Changing an antibody against a Streptomyces fatty acid–CoA ligase

The surface covered by this antibody Fv consisted of a helix near the end of the target chain, the tail following it, and neighbouring strands. The target was a long-chain-fatty-acid–CoA ligase from Streptomyces ipomoeae, possibly just one domain of it. None of these antibodies was made or tested; all structures and binding effects were predicted.

Target sequence: MVEGYPMAPLEIEQAIAAHPDVAAALVFGVPDADTGERAIALVEPEPGRRIDPAALLDHLSGRLGAYKHPSEIAVVEKLPVLSSGKLGRQRLAAEYTSSHTG

Starting antibody: VH: EVKLVESGGDLVKPGGSLKLSCAASGFDFDVGVMSWVRQTPDKRLEWVATILALSGLIYYPDSVKGRFTISRDNAKNTLYLQMSSLKSEDTAMYYCARNELGKSPGFDYWGQGTTVTVSS VL: DIELTQSPSSLTVTAGEKVTMSCKSSQSLFDSRKNKNYLTWYQQKPGQPPKLLIYWASTRASGVPDRFTGSGSGRDFTLTISSVQAEDLAVYYCQNYNVNSITFGAGTKLELK

Computed backbone of the complex, before any changes:
């Protein structure tokens, strides 16, 4: 990306995971026509807790610069198991981009 | 050979519930992006739900969101569609369909379908 | 949502004739990063499920005869059958493929005289 900062999935994951209702987060980057790259966050709630994606974005406002916010937050029951951090994120990104235009 | 076999279609009353199953074989189900697509009596095709293979991300059109739940059991090579609050508009032949991850954009294999009839 | 408009709704032709049918999209289906049009064609013969025919607007799926040609870009797409055969009796559907908003055209029914 020419006009943006590189996406830092671990930093975003740590900021999301700081939320008390979040058990774990997994972030991966996908290509974006406007910014070059945008972050997709998968979020697993703590047992018995519910997560509102909009409220989670508000929580992040005090922890991350706006350009680092994930563009999409999806709450999942269980995060996928990554065999390796970098390789696992590359496979998730490939799946996402093959399923979406843009 | 890839094979998708749907089951569980039935006649139900409006407001009722029904769970469809799709047994998959002949490919690595763990990397199959799986969808439900229905064909209404006027022969129109309507996408119903998709579940991604790796991420588990799930997508629905507005017409079924909140009423239908797609799920998969990779250990059993089975895709499911839980339908609730059924309406007459949900009457259709329901197909299980696959998109192989990283391949062509579209559904390269379809099952034979299972018929759901919602009769008031 | 992306609306796909297929025309004509039906065609009646003699075997051996060239057939052309149209799919028009309310929005561009061209993905500039991938340099691909996300337009897919299906053939559905009577009593059968749909079968993948063409993807990325112009790429034939495995086992699809050369007489089937997909063309077009952006918002305007065409499926052509160069010499129609009896087994081509079917309804042809176009589809945009984006899991946020997968939509199908209403179909073009091909009949033989």
């Amino acid at each position: 990306m020419v006009e943006g900062y590189p996406m830092a999935p671990l930093e975003i994951e740590q900021a999301i995971a700081a939320h008390p209702d979040v058990a774990a987060a997994l972030v991966f980057g996908v290509p974006d026509a406007d910014t070059g790259e945008r972050a997709i966050a998968l979020v697993e709630p703590e047992p018995g807790r519910r997560i509102d994606p909009a409220a989670l974005l508000d929580h992040l406002s005090g922890r991350l610069g706006a350009y680092k916010h994930p563009s999409e937050i999806a709450v999942v029951e269980k995060l996928p198991v990554l065999s390796s951090g970098k390789l696992g994120r590359q496979r998730l990104a490939a799946e996402y981009t093959s399923s979406h235009t843009g | 050979e890839v094979k998708l076999v749907e089951s569980g279609g039935d006649l139900v009353k409006p407001g009722g519930s029904l769970k469809l199953s799709c047994a998959a074989s002949g490919f690595d189900f763990d990397v199959g992006v799986m969808s439900w697509v229905r064909q209404t009596p006027d022969k129109r095709l309507e996408w119903v739900a998709t579940i991604l293979a790796l991420s588990g991300l799930i997508y629905y059109p507005d017409s079924v969101k909140g009423r239908f739940t797609i799920s998969r059991d990779n250990a059993k090579n089975t895709l499911y569609l839980q339908m609730s609050s059924l309406k007459s508009e949900d009457t259709a032949m329901y197909y299980c369909a696959r998109n192989e991850l990283g391949k062509s954009p579209g559904f390269d294999y379809w099952g034979q379908g299972t018929t759901v009839t919602v009769s008031s | 949502d992306i609306e796909l408009t297929q025309s004509p709704s039906s065609l009646t032709v003699t075997a051996g004739e060239k057939v052309t049918m149209s799919c028009k999209s309310s929005q561009s289906l061209f993905d500039s990063r991938k340099n691909k049009n996300y337009l897919t064609w299906y053939q559905q013969k009577p009593g059968q499920p749909p079968k993948l025919l063409i993807y990325w607007a112009s790429t034939r799926a495995s086992g699809v005869p050369d007489r089937f040609t997909g063309s077009g870009s952006g918002r305007d797409f065409t499926l052509t059958i160069s010499s129609v055969q009896a087994e081509d009796l079917a309804v042809y559907y176009c589809q945009n493929y984006n899991v946020n908003s997968i939509t199908f055209g209403a179909g073009t029914k091909l009949e033989l005289k």

Residues were numbered sequentially along each chain, rather than by an antibody convention. Initially, the second heavy-chain binding loop gathered around target Glu95 in the helix, while the light-chain loops held the tail.

The first variant changed heavy-chain glycine 102 to arginine and light-chain lysine 34 to arginine. The glycine had grazed target Ser98, and the lysine had hydrogen-bonded to the backbone of target Thr97 and His100. The takeaway was that predicted binding held about steady, so the starting design remained the running best. Arg102 found no lasting partner, while Arg34 kept the backbone bonds, suggesting that either long, basic donor could serve.

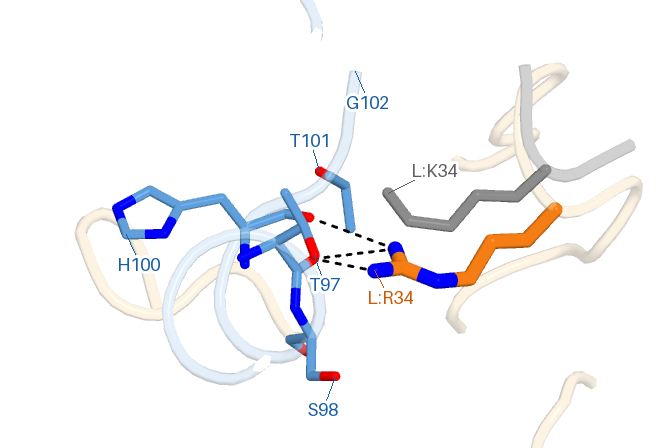
Light-chain lysine 34 (gray) to arginine (orange), with target residues including Thr97 and His100 in blue. In every panel, a dashed line is a polar contact in that particular model; the text follows the consensus of the predictions, so the two can differ.

Next came heavy-chain leucine 57 to isoleucine and asparagine 99 to glutamine. The leucine had rested against target Leu42 and Tyr96; the asparagine had no steady contact. This variant was predicted to be better able to bind and became the running best. Ile57 additionally reached target Ala74, Gln99 brushed target Ser98, and heavy-chain Tyr59 gained a hydrogen bond to target Glu72. Isoleucine's branching may have suited the hydrophobic strand surface, although neither change was tried alone.

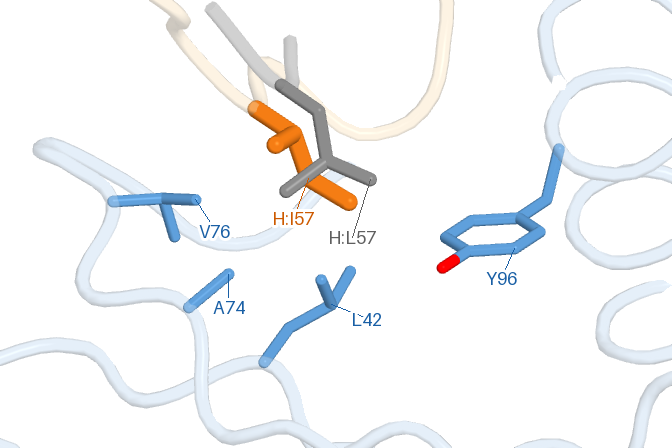
Heavy-chain leucine 57 to isoleucine, with target Leu42, Ala74, Val76 and Tyr96.

Heavy-chain glycine 56 to leucine was paired with light-chain asparagine 98 to tryptophan. The glycine had skimmed target Val76, and the asparagine had hydrogen-bonded to target Thr101. In the prediction, this antibody greatly underperformed the running best. It could not be placed reliably on the target; either bulky replacement might have crowded the interface.

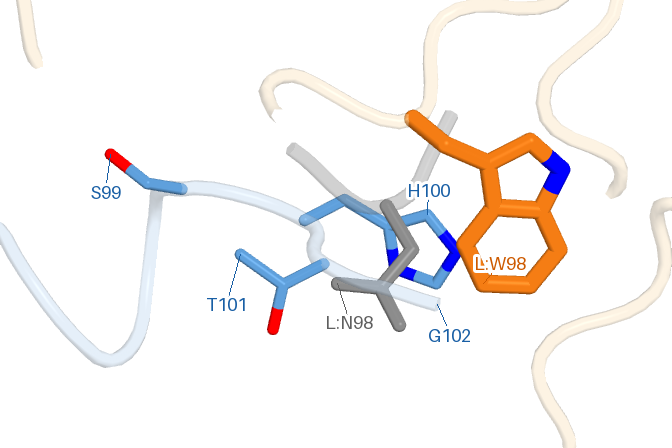
Light-chain asparagine 98 to tryptophan, with target Ser99 through Gly102.

Another variant changed heavy-chain leucine 54 to aspartate and serine 55 to tyrosine. Both old residues had bonded to target Glu95 through their backbones, the serine also through its hydroxyl. Judged against the running best, the pair conferred much weaker predicted binding. No dependable arrangement emerged. Aspartate may have repelled the glutamate, and tyrosine may have been too large to replace serine.

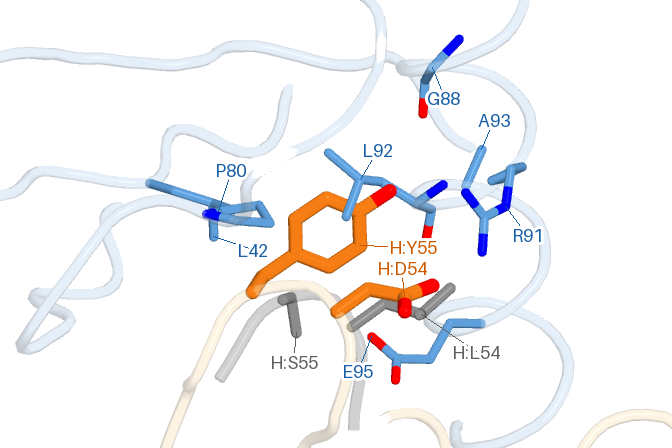
Heavy-chain leucine 54 to aspartate and serine 55 to tyrosine, overlaid on the earlier pose near target Arg91 and Glu95.

Heavy-chain glycine 56 to serine and glutamine 99 to leucine altered light contacts with target Val76 and Ser98, respectively. This form was expected to grip far less tightly. Its placement was uncertain. The loop may have needed glycine's backbone freedom, or position 99 a polar side chain.

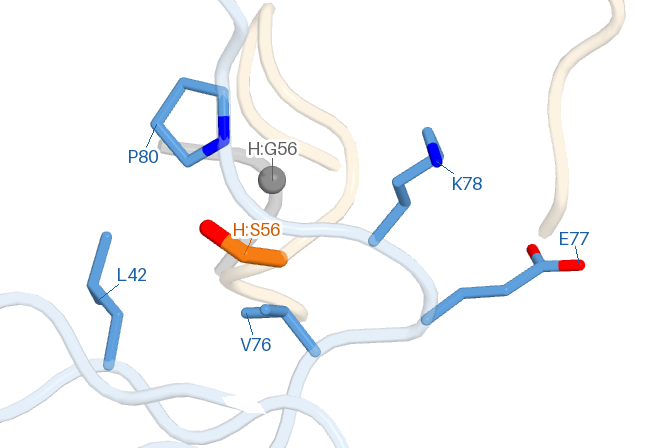
Heavy-chain glycine 56 to serine, overlaid on the earlier pose near target Val76.

Heavy-chain alanine 53 to methionine came with heavy-chain leucine 101 to isoleucine. Both old residues had met target Glu95, alanine through a backbone hydrogen bond and leucine through packing. Predicted binding improved, and both changes were carried forward. Met53 kept the bond, Ile101 added target Ala94, and the backbone of heavy-chain Gly32 now also bonded to Glu95. Heavy-chain Leu52 and Leu54 gained packing against target Tyr96 and Leu92, respectively, suggesting a closer fit around the helix.

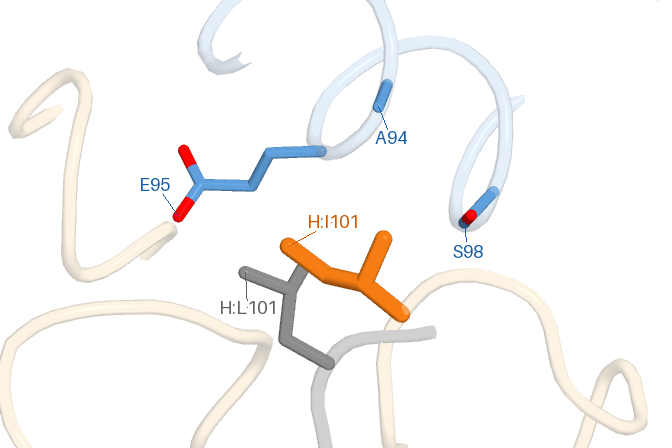
Heavy-chain leucine 101 to isoleucine, with target Ala94, Glu95 and Ser98.

The next changes were heavy-chain valine 31 to phenylalanine and light-chain lysine 34 to histidine. The valine had grazed target Arg91 and Glu95; the lysine had bonded to the backbone of target Thr97 and His100. The computed result was essentially steady binding, and neither change was kept. Phe31 packed against Arg91 and Glu95, and heavy-chain Asp28 formed a salt bridge with Arg91, but the shorter His34 lost the backbone bonds. Gains and losses may have cancelled.

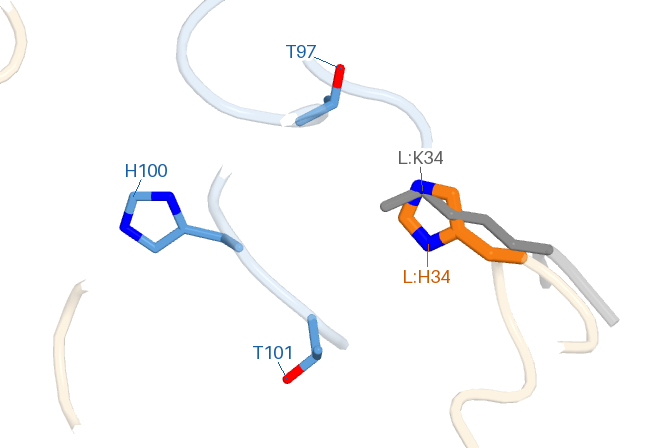
Light-chain lysine 34 to histidine, with target Thr97, His100 and Thr101.

Heavy-chain valine 31 to phenylalanine was then combined with light-chain tyrosine 38 to valine, where the tyrosine had lain against target Thr101. This variant was predicted to leave the antibody better able to bind and became the running best. Phe31 packed against target Arg91, the Asp28 salt bridge reappeared, and Val38 still touched Thr101, which gained a bond to the backbone of light-chain Tyr97. An aromatic ring against arginine plausibly helped with light-chain Lys34 retained, though the smaller Val38 may also have contributed.

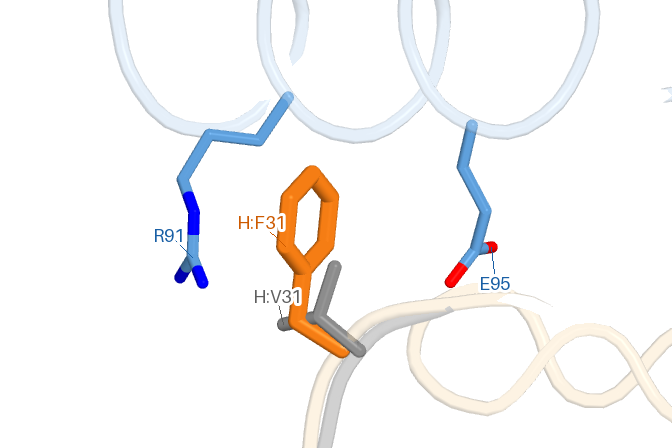
Heavy-chain valine 31 to phenylalanine, with target Arg91 and Glu95.

Heavy-chain leucine 52 to valine accompanied light-chain asparagine 98 to lysine. The leucine had contacted target Glu95 and Tyr96, and the asparagine had bonded to the backbone of target Thr101. As modelled, this antibody roughly matched the running best and did not replace it. Val52 lost Tyr96 and Lys98 only brushed the tail. Other contacts may have compensated: heavy-chain Ile57 picked up Tyr96, and light-chain Arg33 formed a salt bridge with target Asp32, though it also approached the like-charged target Arg38.

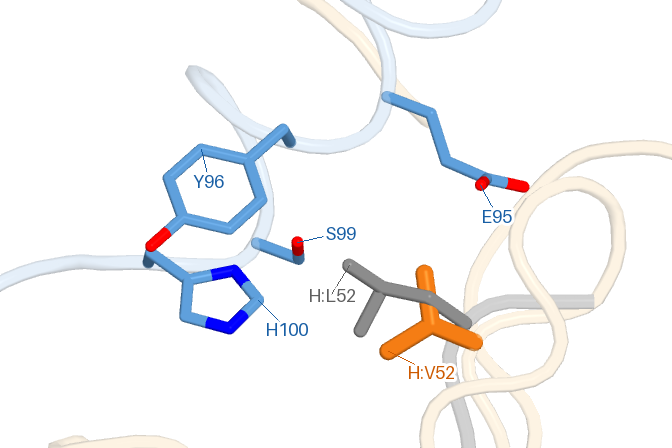
Heavy-chain leucine 52 to valine, with target Glu95 and Tyr96.

Heavy-chain glycine 32 to threonine and isoleucine 101 to valine followed. The glycine's backbone had bonded to target Glu95, while the isoleucine had covered target Ala94, Glu95 and Ser98. Against the running best, these changes sharply diminished predicted binding. No trustworthy complex resulted. Threonine may have crowded the backbone bond, while valine offered less packing surface.

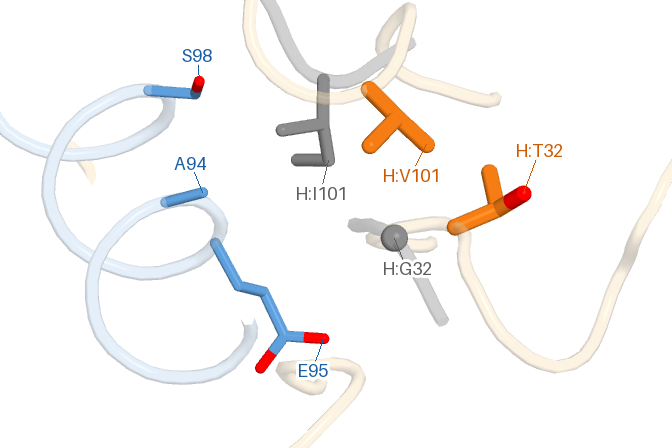
Heavy-chain glycine 32 to threonine and isoleucine 101 to valine, overlaid on the earlier pose near target Ala94, Glu95 and Ser98.

Heavy-chain valine 33 to asparagine was tried with light-chain lysine 34 to glutamine. The valine had lightly touched target Glu95 and Ser99; the lysine had bonded to the backbone of target Thr97. This form's predicted grip was far weaker. The antibody shifted, bringing Asn33 near target Thr35 through Glu37 and Gln34 against target Asp34, and heavy-chain Gly32 lost its bond to Glu95. Valine may have supported the loop's shape despite its slight contact.

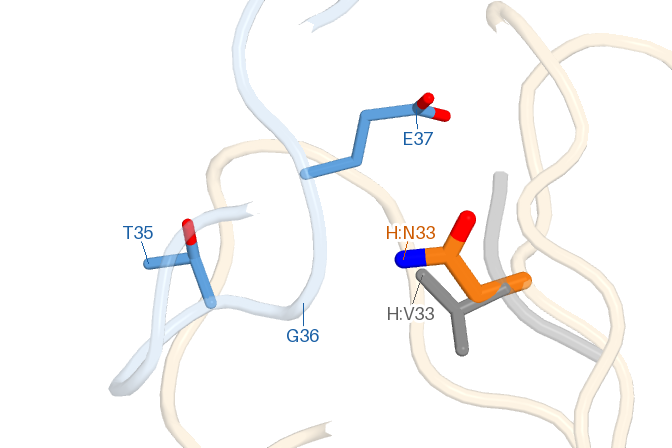
Heavy-chain valine 33 to asparagine near target Thr35 through Glu37, with the earlier antibody overlaid on the variant's pose.

Next were heavy-chain leucine 52 to histidine and light-chain aspartate 31 to asparagine. The leucine had packed against target Glu95 and Tyr96, and the aspartate had bonded to the backbone of target Gly102. Relative to the running best, computed binding deteriorated greatly. Without a reliable pose the cause stayed unclear, but a polar ring may have fitted poorly where leucine and valine had served.

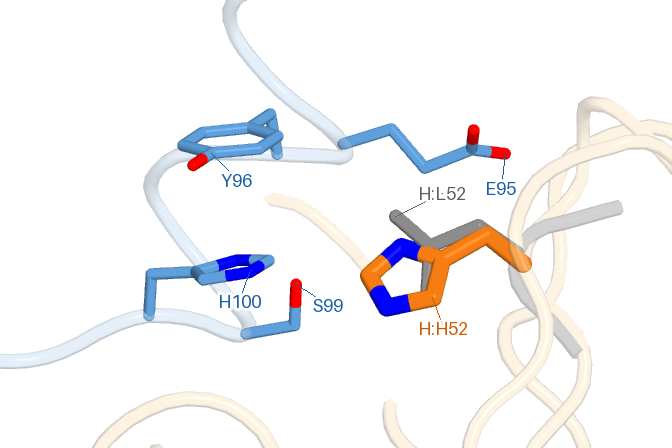
Heavy-chain leucine 52 to histidine, overlaid on the earlier pose near target Glu95 and Tyr96.

Heavy-chain valine 33 to asparagine was also paired with light-chain aspartate 31 to threonine, altering residues beside target Glu95 and Gly102, respectively. The upshot was a steep fall in predicted binding. The antibody sat differently, with Thr31 bonded to target Asp34 and Asn33 again near target Thr35 through Glu37. The recurrence cast suspicion on the shared asparagine without isolating it.

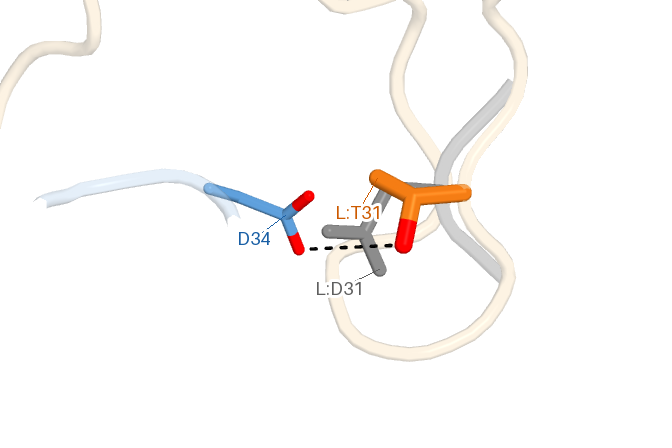
Light-chain aspartate 31 to threonine near target Asp34, with the earlier antibody overlaid on the variant's pose.

Heavy-chain glycine 32 to threonine and isoleucine 101 to phenylalanine revisited the backbone bond and packing at target Glu95. This variant was predicted to be far less able to bind. In a different pose, Thr32 had no stable contact and Phe101 lay on another target patch, including Arg38 and Tyr67. Added bulk at either position may have prevented the fit against the helix.

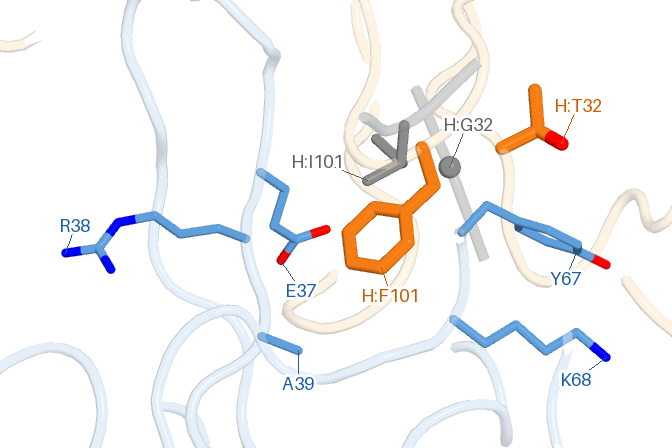
Heavy-chain glycine 32 to threonine and isoleucine 101 to phenylalanine, with target Arg38 and Tyr67 and the earlier antibody overlaid on the variant's pose.

Another variant changed heavy-chain methionine 53 to arginine and leucine 54 to histidine. Both backbones had bonded to target Glu95, and the leucine had nestled against target Pro80, Arg91 and Leu92. This antibody fell far short of the running best in modelled binding. Its position was unresolved. Arginine might have been repelled by target Arg91, and histidine may have suited the largely nonpolar contact poorly.

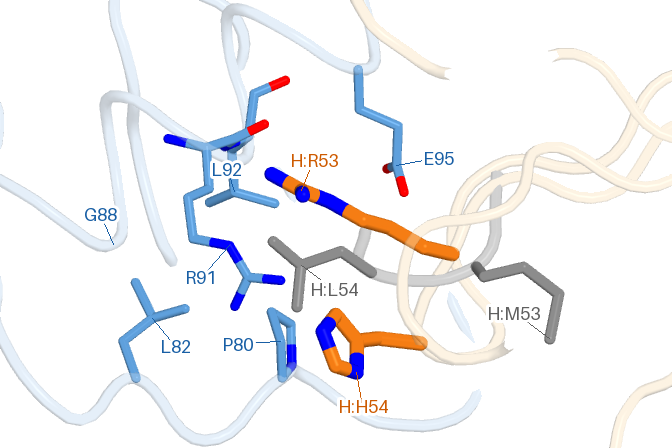
Heavy-chain methionine 53 to arginine and leucine 54 to histidine, overlaid on the earlier pose near target Pro80, Arg91 and Leu92.

Heavy-chain glycine 56 to leucine was combined with heavy-chain tyrosine 59 to serine. The glycine had skimmed target Val76; the tyrosine had packed against and hydrogen-bonded to target His100. Compared with the running best, the pair conferred greatly diminished predicted binding. No convincing pose emerged. Serine was probably too short to reach His100, and losing glycine may again have strained the loop.

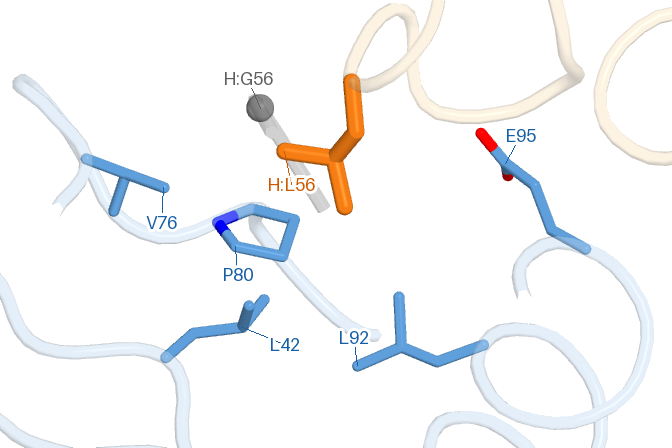
Heavy-chain glycine 56 to leucine, with target Leu42, Val76 and Pro80.

Heavy-chain phenylalanine 31 to methionine and valine 33 to threonine replaced the ring against target Arg91 and a light contact with target Glu95 and Ser99. This form was expected to hold the target much less tightly. Met31 only grazed Arg91, while Thr33 kept valine's faint contacts. The heavy-chain Asp28 salt bridge and Gly32 backbone bond both vanished, suggesting that the old pair had helped position their loop.

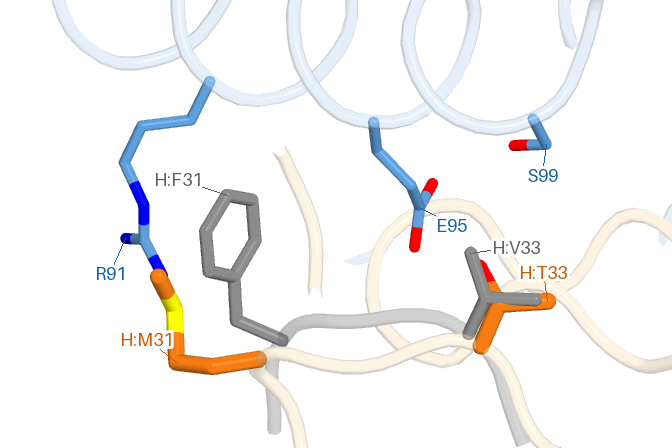
Heavy-chain phenylalanine 31 to methionine and valine 33 to threonine, with target Arg91, Glu95 and Ser99.

Heavy-chain leucine 54 to valine came with heavy-chain serine 55 to phenylalanine. The leucine had touched target Pro80, Arg91 and Leu92, and the serine's hydroxyl had bonded to target Glu95. Relative to the running best, predicted binding deteriorated severely. The backbone bonds to Glu95 survived, but the hydroxyl bond and Pro80 contact went, and heavy-chain Ile57 lost target Leu42 and Ala74. Phe55, lying against target Leu42 and Leu92, may have displaced it.

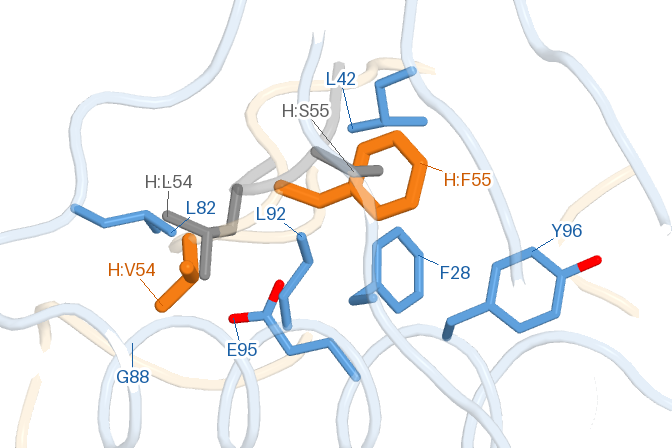
Heavy-chain leucine 54 to valine and serine 55 to phenylalanine, with target Leu42, Leu92 and Glu95.

The best design overall carried heavy-chain Phe31, Met53, Ile57, Gln99 and Ile101, plus light-chain Val38. It was predicted to bind far better than the start, with a confidently modelled interface.

Final antibody: VH: EVKLVESGGDLVKPGGSLKLSCAASGFDFDFGVMSWVRQTPDKRLEWVATILMLSGIIYYPDSVKGRFTISRDNAKNTLYLQMSSLKSEDTAMYYCARQEIGKSPGFDYWGQGTTVTVSS VL: DIELTQSPSSLTVTAGEKVTMSCKSSQSLFDSRKNKNVLTWYQQKPGQPPKLLIYWASTRASGVPDRFTGSGSGRDFTLTISSVQAEDLAVYYCQNYNVNSITFGAGTKLELK

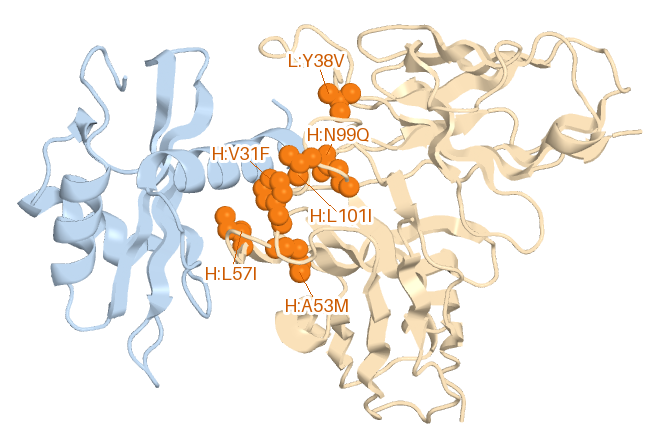
The final complex, with the target pale blue, the antibody pale orange and side chains differing from the start as orange spheres.

The predictions favored a binder that surrounded target Glu95 with hydrogen bonds from the heavy-chain backbone at positions 32 and 53 through 55, joined by the small hydroxyl side chain of Ser55. Around that centre, they favored aliphatic side chains at heavy-chain 52, 54, 57 and 101, an aromatic ring at 31 and an acid at 28 against target Arg91, and tyrosine at 59 against target His100. The tail and helix end were held by light-chain Asp31, Lys34 and residues 97 through 99, with some latitude at 34, 38 and 98.

Because changes came in pairs, the warnings remained tentative. The predictions favored keeping heavy-chain Gly32, Val33 and Gly56, and avoiding polar replacements at heavy-chain 52 and 54 or aromatic bulk at 55.